The target is the DNA/RNA-binding protein Alba from a Candidatus Bathyarchaeota archaeon.

Target sequence (residues unprefixed): MGSQLDTIKVGKKEVWAYVTACITSFNSGCKELTIRARGDAISKAVDVVNSLERSFLKKIDIKDIKISSDELEDGDKKIWKSAIEIRIAIS

Starting antibody Fv (heavy chain H: and light chain L:, each numbered sequentially): VH: EVKLQESGPGLVAPSQSLSITCTVSGFSPTNYADNWVRQPPGKGLEWLGMISSNDFTSYNSALKSRLSISKDNSKSQVFLKMNSLQTDDTARYYCARADLLKTPFGMDYWGQGTSVTVSS VL: DIELTQSPASLAVSLGQRATISCRASKSLLIEGKNLLFWYQQKPGQPPKLLIYLASNRASGVPDRFWGSGSGTDFTLNIHPVEEEDAATYYCQHFYFPPITFGAGTKLEIK

Computed backbone of the complex, before any changes:
């Protein structure tokens, strides 16, 4: 699948692994990334963006931050989890 | 293109400190990581640490207590300091640059290396 | 720390034949569809030269007779057809998270 906007889904892996994933996505010619996370991973998504700028990329431009509530299924009932999308670009 | 050249002392006595300078010339990318890698005679490659264009450092965990990597952007130089040398620190020491947006953490530019012998 | 195990330690291959070199990681190097594995060639008396980045991409100036494959924990470097100038030691390297580590190397000889 070719993506017009690459998405990195932050989950249970280490912050550093997601930082590295972002760098490799920019390497593939992508100018923008969307960093997405739910629930407990929301703080980690912010850490990924901040660590990326502090560690490797001179200037990261935060284009958009959206918060939302995702409806998920847990067995036979619905639950809601907070979510974030952070859209970033390098210049 | 980027060119790297290491300059070091050659011979060092045991328990002394090692200082090596890597001088970088030519076109330089904005986002990079400069790495130090050593190779004992007849043996494989050992990563020592890196310093990024944003001054972020990371070190080989087994050697971290003895290593310091720094740089001087005005002189286009990267420095390796290693303390408490022993004979098993004898190796060829390389500096190598990874262009983060071209080959991510693949080191695409290497100096020729400088030989360091630890002997009394 | 992530360990990289290369096999074989050495091999001898006839001109024109295929050489296959293996690198196995102690932990998956795959994240978000990318394999964080790199291959280097080192000829005697020379610094290493980057051959392959992100498991399968050839670095600039590397002939297409070199190619990398694999994913997750199991990776290979292939050389076909093998030529005289390919006599060298080959190393794999990762950067999934610090520290960076190299495999122990595989020495290729031309018989």

All structures and binding changes here come from computational prediction, with nothing measured experimentally.

## Design 1: Both chains

With H:F105L, L:E32A and L:Y96I, predicted binding is much weaker than for the starting design. No reliable pose emerges. Originally, H:Phe105 in CDR-H3 rests against Thr20, Ile23 and Phe56, L:Glu32 against Ile8 and Ala21, and L:Tyr96 against Ala17. Every replacement is smaller, so lost packing is a plausible cause.

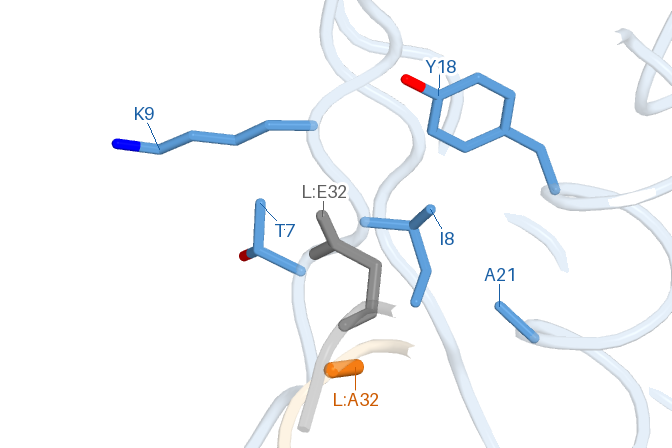
L:E32A on the earlier pose near Ile8, Tyr18 and Ala21, with the old side chain gray, the new orange and the target blue. Throughout, dashed lines are the polar contacts of just the one model drawn; the discussion ignores those that don't recur across predictions.

## Design 2: Leucines to aromatics

H:L101F with L:L54Y is inferior by the score. H:Phe101 keeps the backbone hydrogen bond to Asn27 and the Ile90 contact while adding Phe26 and Leu57. L:Tyr54 stays on Thr24 and hydrogen-bonds to Asn27. However, H:Pro104 loses Thr24, and L:Ile31 loses Lys13 and Tyr18, so local gains may come at the neighbours' expense.

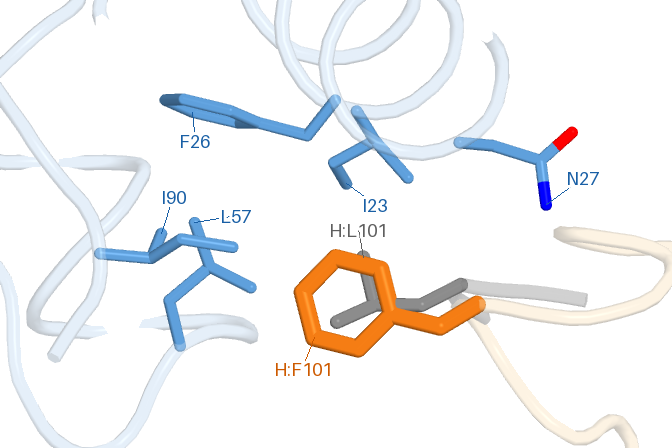
H:L101F near Phe26, Asn27, Leu57 and Ile90.

## Design 3: CDR-H2 and CDR-H3

The predicted effect of H:N54R, H:F56W and H:L101N is strongly negative, and the complex cannot be placed with confidence. H:Asn54 normally hydrogen-bonds to the backbone of Glu53 and Leu57, while H:Phe56 lies against Trp16, Ser55 and Phe56. Larger residues may disturb this fit, and asparagine seems ill suited to replace leucine beside nonpolar Ile90.

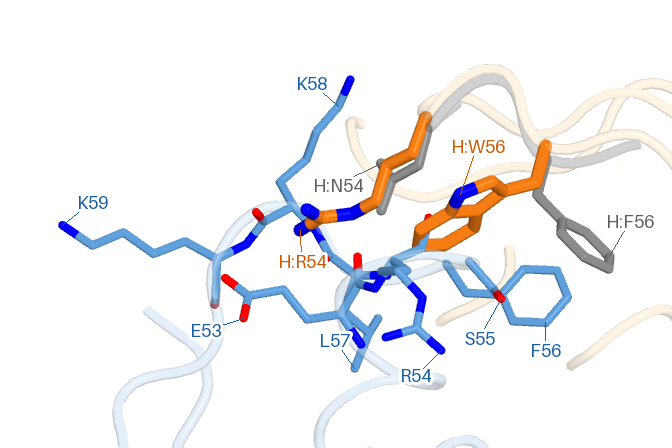
H:N54R and H:F56W on the earlier pose near Glu53, Ser55 and Phe56.

## Design 4: A ring and a charge

Combining H:N54W and H:P104E makes predicted binding far weaker. Without a trustworthy pose, we can only infer why. Tryptophan lacks the amide that H:Asn54 offers the target backbone, and glutamate puts a charge where H:Pro104 meets uncharged Thr24 and Asn27.

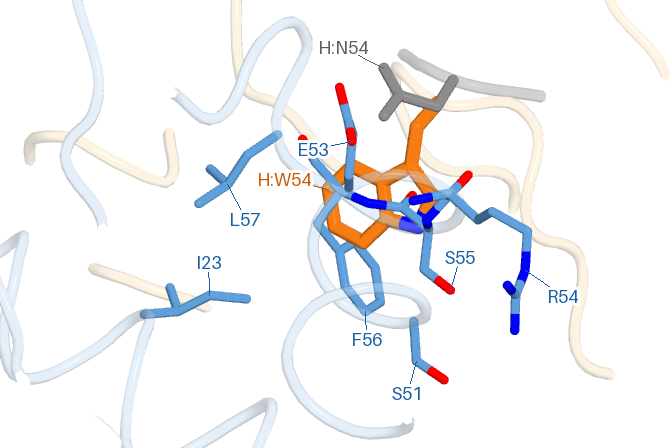
H:N54W on the earlier pose near Glu53, Ser55 and Leu57.

## Design 5: The light chain

L:I31F, L:F95Q and L:F97H together are greatly inferior by the score. The binding arrangement becomes uncertain. L:Ile31 had nestled among Lys13, Ala17, Tyr18 and Ala21, where a ring may fit poorly. The CDR-L3 mutations make more polar residues of L:Phe95, which grazed Thr20, and L:Phe97, which touched Glu14.

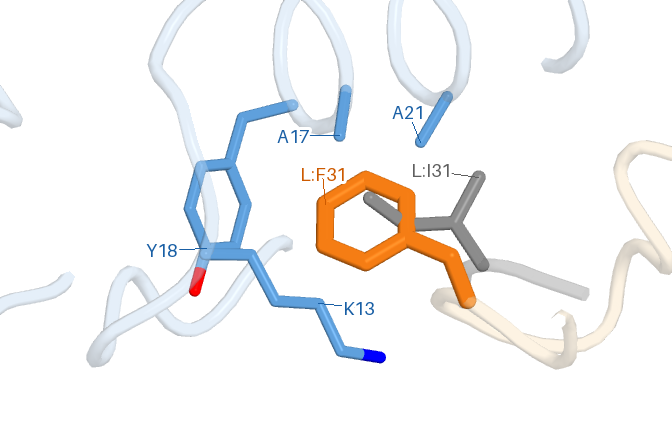
L:I31F near Lys13, Ala17, Tyr18 and Ala21.

## Design 6: Length and branching

For H:S52K plus H:L101I, the predicted effect is sharply negative. No dependable pose is found. Small H:Ser52 had hydrogen-bonded to the Ser55 backbone beside Phe56, probably leaving little room for lysine. Isoleucine branches closer to the main chain than leucine, which could upset H:Leu101's backbone bond to Asn27.

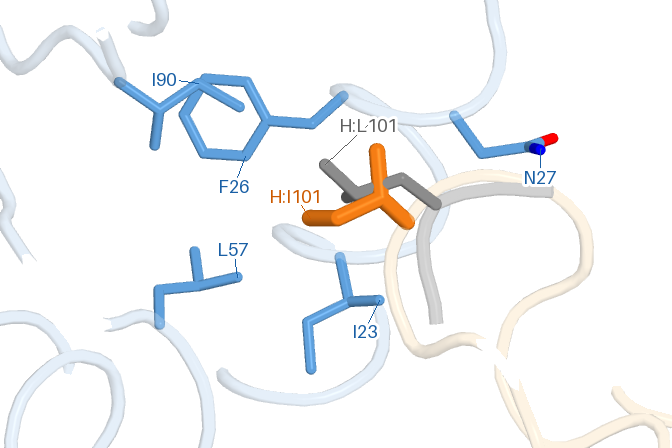
H:L101I on the earlier pose near Asn27 and Ile90.

## Design 7: Adjacent leucines

Predicted binding is much weaker with H:L100V and H:L101P, and the pose is unresolved. Valine may fall short of Phe56, which H:Leu100 touches. Proline restricts the backbone and has no amide hydrogen, a risk where H:Leu101 bonds to Asn27 through its main chain.

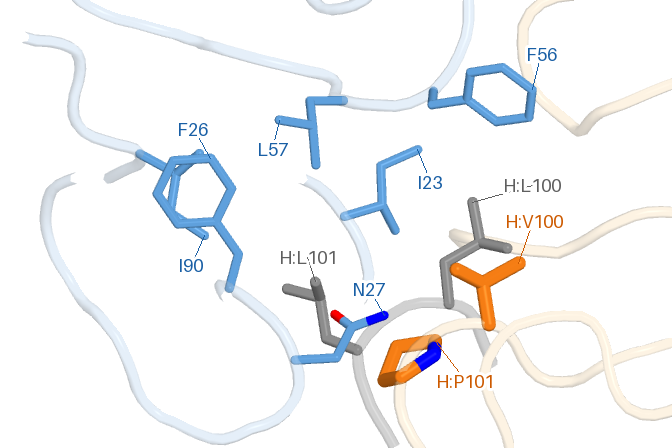
H:L100V and H:L101P near Asn27, Phe56 and Ile90.

## Design 8: CDR-H1 and CDR-H3

H:N31Y with H:P104L is superior by the score and replaces the start as the best design so far. H:Tyr31 gives up asparagine's bond to the Lys58 backbone but spans Leu57 and Ile90. H:Leu104 adds Ile23 to its contacts with Thr24 and Asn27. Better coverage of nonpolar surface may outweigh the losses, which include CDR-L1's hold on Lys13, though neither mutation is tested alone.

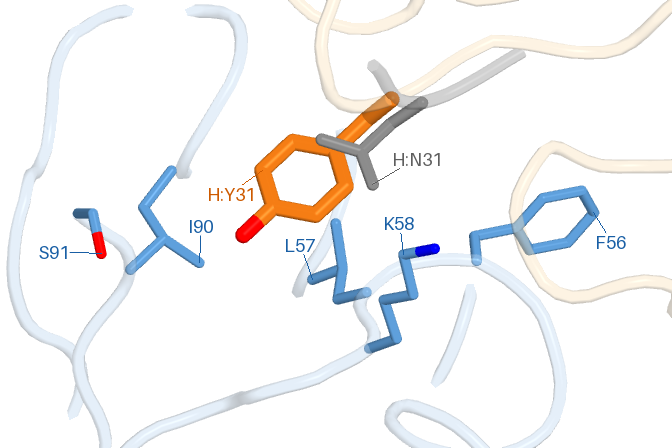
H:N31Y near Leu57, Lys58 and Ile90.

## Design 9: CDR-H1 and CDR-H2

Against this new baseline, H:Y31I, H:N54Y and H:F56L have a large negative predicted effect. The model settles on no clear pose. Rings disappear from beside Leu57 and Ile90 and from beside Trp16 and Phe56. Tyrosine may also be unable to reproduce H:Asn54's bonds, now to the Glu53 and Lys58 backbone.

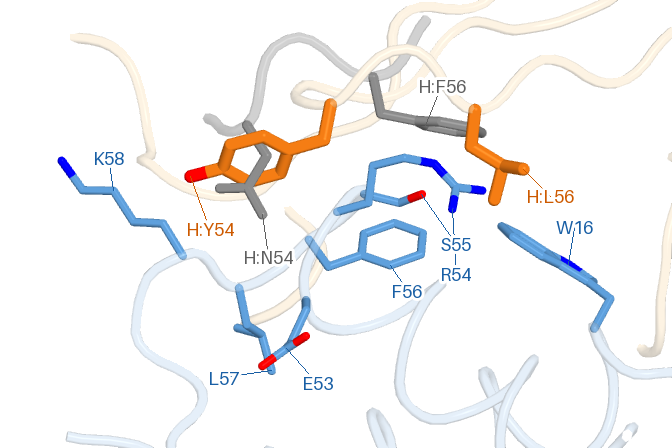
H:N54Y and H:F56L near Trp16, Glu53, Phe56 and Lys58.

## Design 10: Serines

H:Y31S and H:N54S leave predicted binding weaker. H:Ser31 merely brushes Phe56 and Leu57 and loses Ile90. H:Ser54 retains the Glu53 backbone bond and the Ser55 contact but lets go of Phe56 and Lys58. Serine appears too short to do the same work.

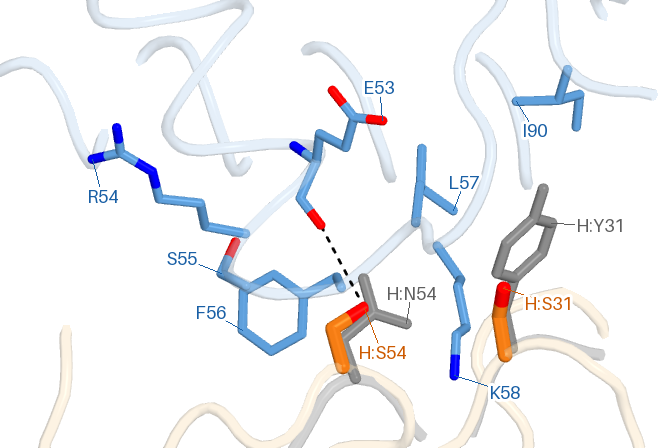
H:Y31S and H:N54S near Glu53, Leu57, Lys58 and Ile90.

## Design 11: A longer amide

The pair H:N54Q and L:F95I is inferior by the score. H:Gln54 still touches Ser55, Phe56 and Lys58, but its hydrogen bonds to the target backbone are gone, suggesting that the amide's exact position matters. L:Phe95 had come to lie against Trp16 and Phe56, whereas isoleucine only skims Trp16 and Thr20.

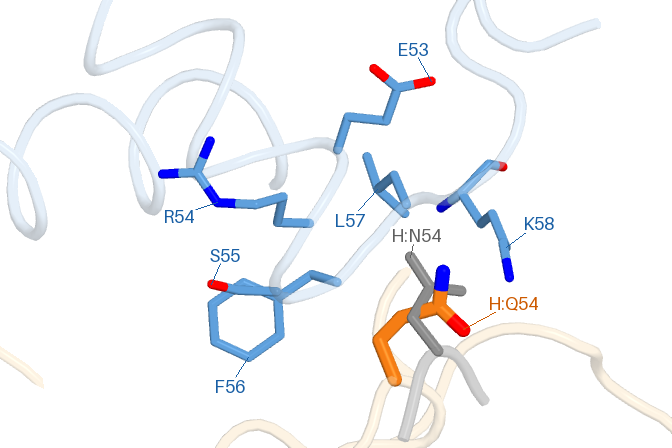
H:N54Q near Glu53, Ser55, Phe56 and Lys58.

## Design 12: The CDR-H3 backbone

H:K102P with H:L104G gives far weaker predicted binding, with no credible pose. Proline could disrupt H:Lys102's backbone bond to Asn27. Glycine loosens the loop and removes the side chain that covered Ile23, Thr24 and Asn27.

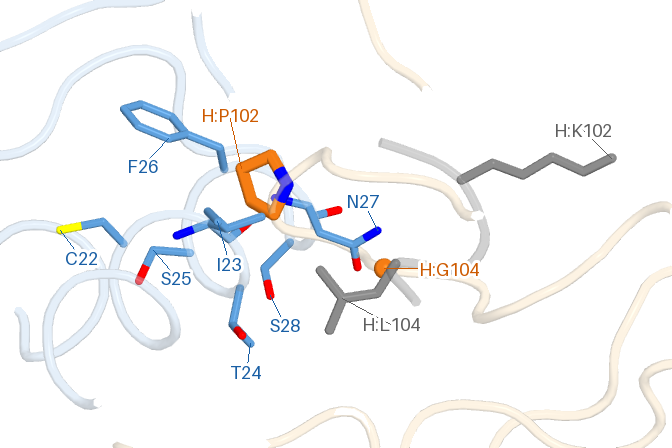
H:K102P and H:L104G on the earlier pose near Ile23, Thr24 and Asn27.

## Design 13: Phenylalanines

Introducing H:F56Q and L:F95L has a strongly negative predicted effect. The pose is again uncertain. Both binder phenylalanines had contacted the target's Trp16 and Phe56, and a polar amide and a smaller leucine probably complement those rings less well.

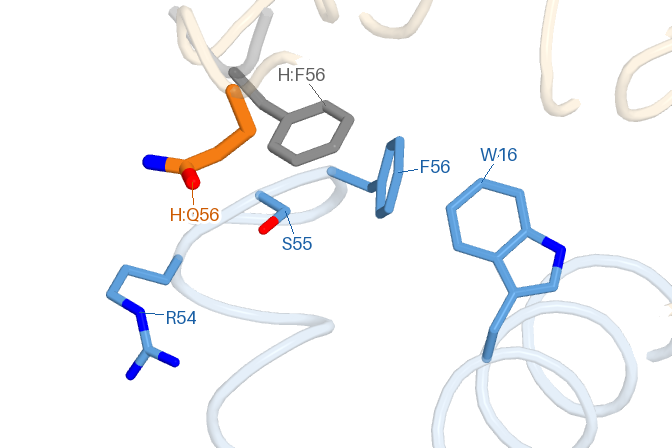
H:F56Q near Trp16, Ser55 and Phe56.

## Design 14: CDR-L1 and CDR-L3

With L:E32L and L:P99K, predicted binding is stronger, and both mutations join the best design so far. L:Glu32 had retained only Ala21, while leucine also reaches Lys13 and Tyr18, a surface that seems to suit hydrocarbon. Neither proline nor lysine at L:99 touches the target consistently, but the mutation might reshape CDR-L3, where L:Tyr96 gains Trp16 and L:Phe97 gains Val19.

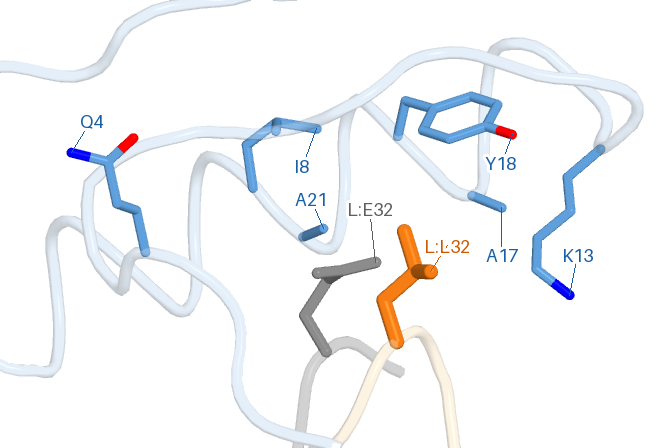
L:E32L near Lys13, Tyr18 and Ala21.

## Design 15: The third loops

The predicted effect of H:L104P, L:F97G and L:P98M is positive, and all are kept. L:Gly97 largely surrenders phenylalanine's contacts with Trp16, Val19, Ser55 and Phe56. L:Met98, however, settles against Trp16 and Phe56, where proline had no stable contact, so glycine may be making room for it. Restored H:Pro104 holds Ile23 and Asn27 but not Thr24, and H:Tyr31 gains a bond to the Lys58 backbone.

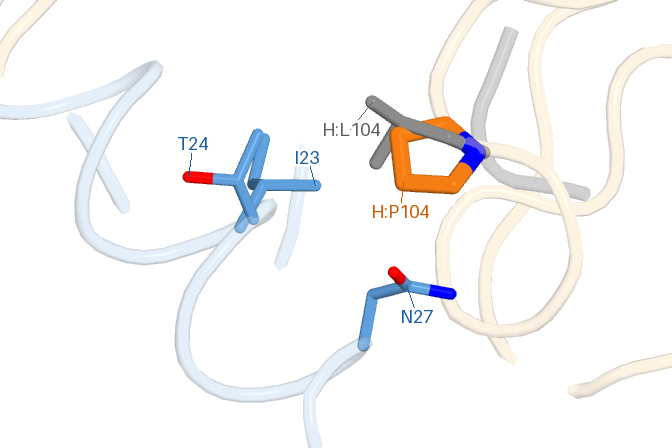
H:L104P near Ile23, Thr24 and Asn27.

## What the predictions favor

Design 15 is the best overall, with a confidently modelled interface and much stronger predicted binding than the start. It carries H:N31Y, L:E32L, L:F97G, L:P98M and L:P99K.

Final sequence: VH: EVKLQESGPGLVAPSQSLSITCTVSGFSPTYYADNWVRQPPGKGLEWLGMISSNDFTSYNSALKSRLSISKDNSKSQVFLKMNSLQTDDTARYYCARADLLKTPFGMDYWGQGTSVTVSS VL: DIELTQSPASLAVSLGQRATISCRASKSLLILGKNLLFWYQQKPGQPPKLLIYLASNRASGVPDRFWGSGSGTDFTLNIHPVEEEDAATYYCQHFYGMKITFGAGTKLEIK

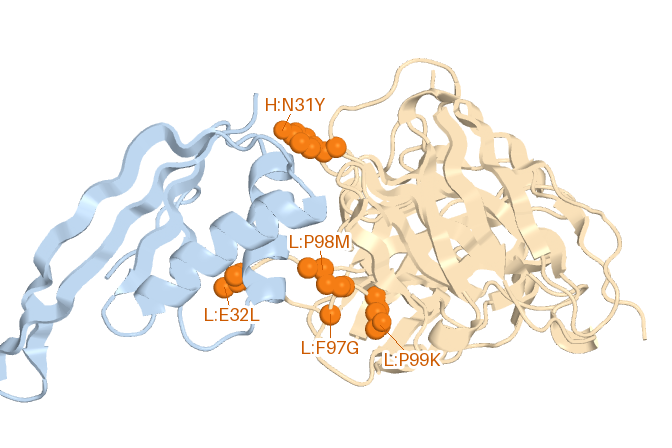
The final complex, with the target pale blue, the binder pale orange and side chains differing from the start as orange spheres.

The predictions favor surrounding the target's Phe56 with nonpolar side chains: H:Met50, H:Phe56, H:Leu100, H:Phe105 and L:Met98, which also covers Trp16. They favor tyrosine at H:31 across Leu57 and Ile90, and aliphatic residues at L:31 and L:32 along the helix from Trp16 to Ala21. Near Ile23, H:104 accommodates proline or leucine.

The polar contacts appear to need precise geometry. Compact H:Ser52 and H:Asn54 bond to the target backbone at Ser55 and Glu53, while the main chain of H:Leu101 and H:Lys102 engages Asn27.

Because mutations always come in groups, individual preferences remain inferences. With that caution, the predictions argue against replacing H:Asn54 or H:Leu101, lengthening H:Ser52, putting proline at H:101 or H:102, using glycine or glutamate at H:104, and removing the rings at H:31, H:56, H:105 or L:95.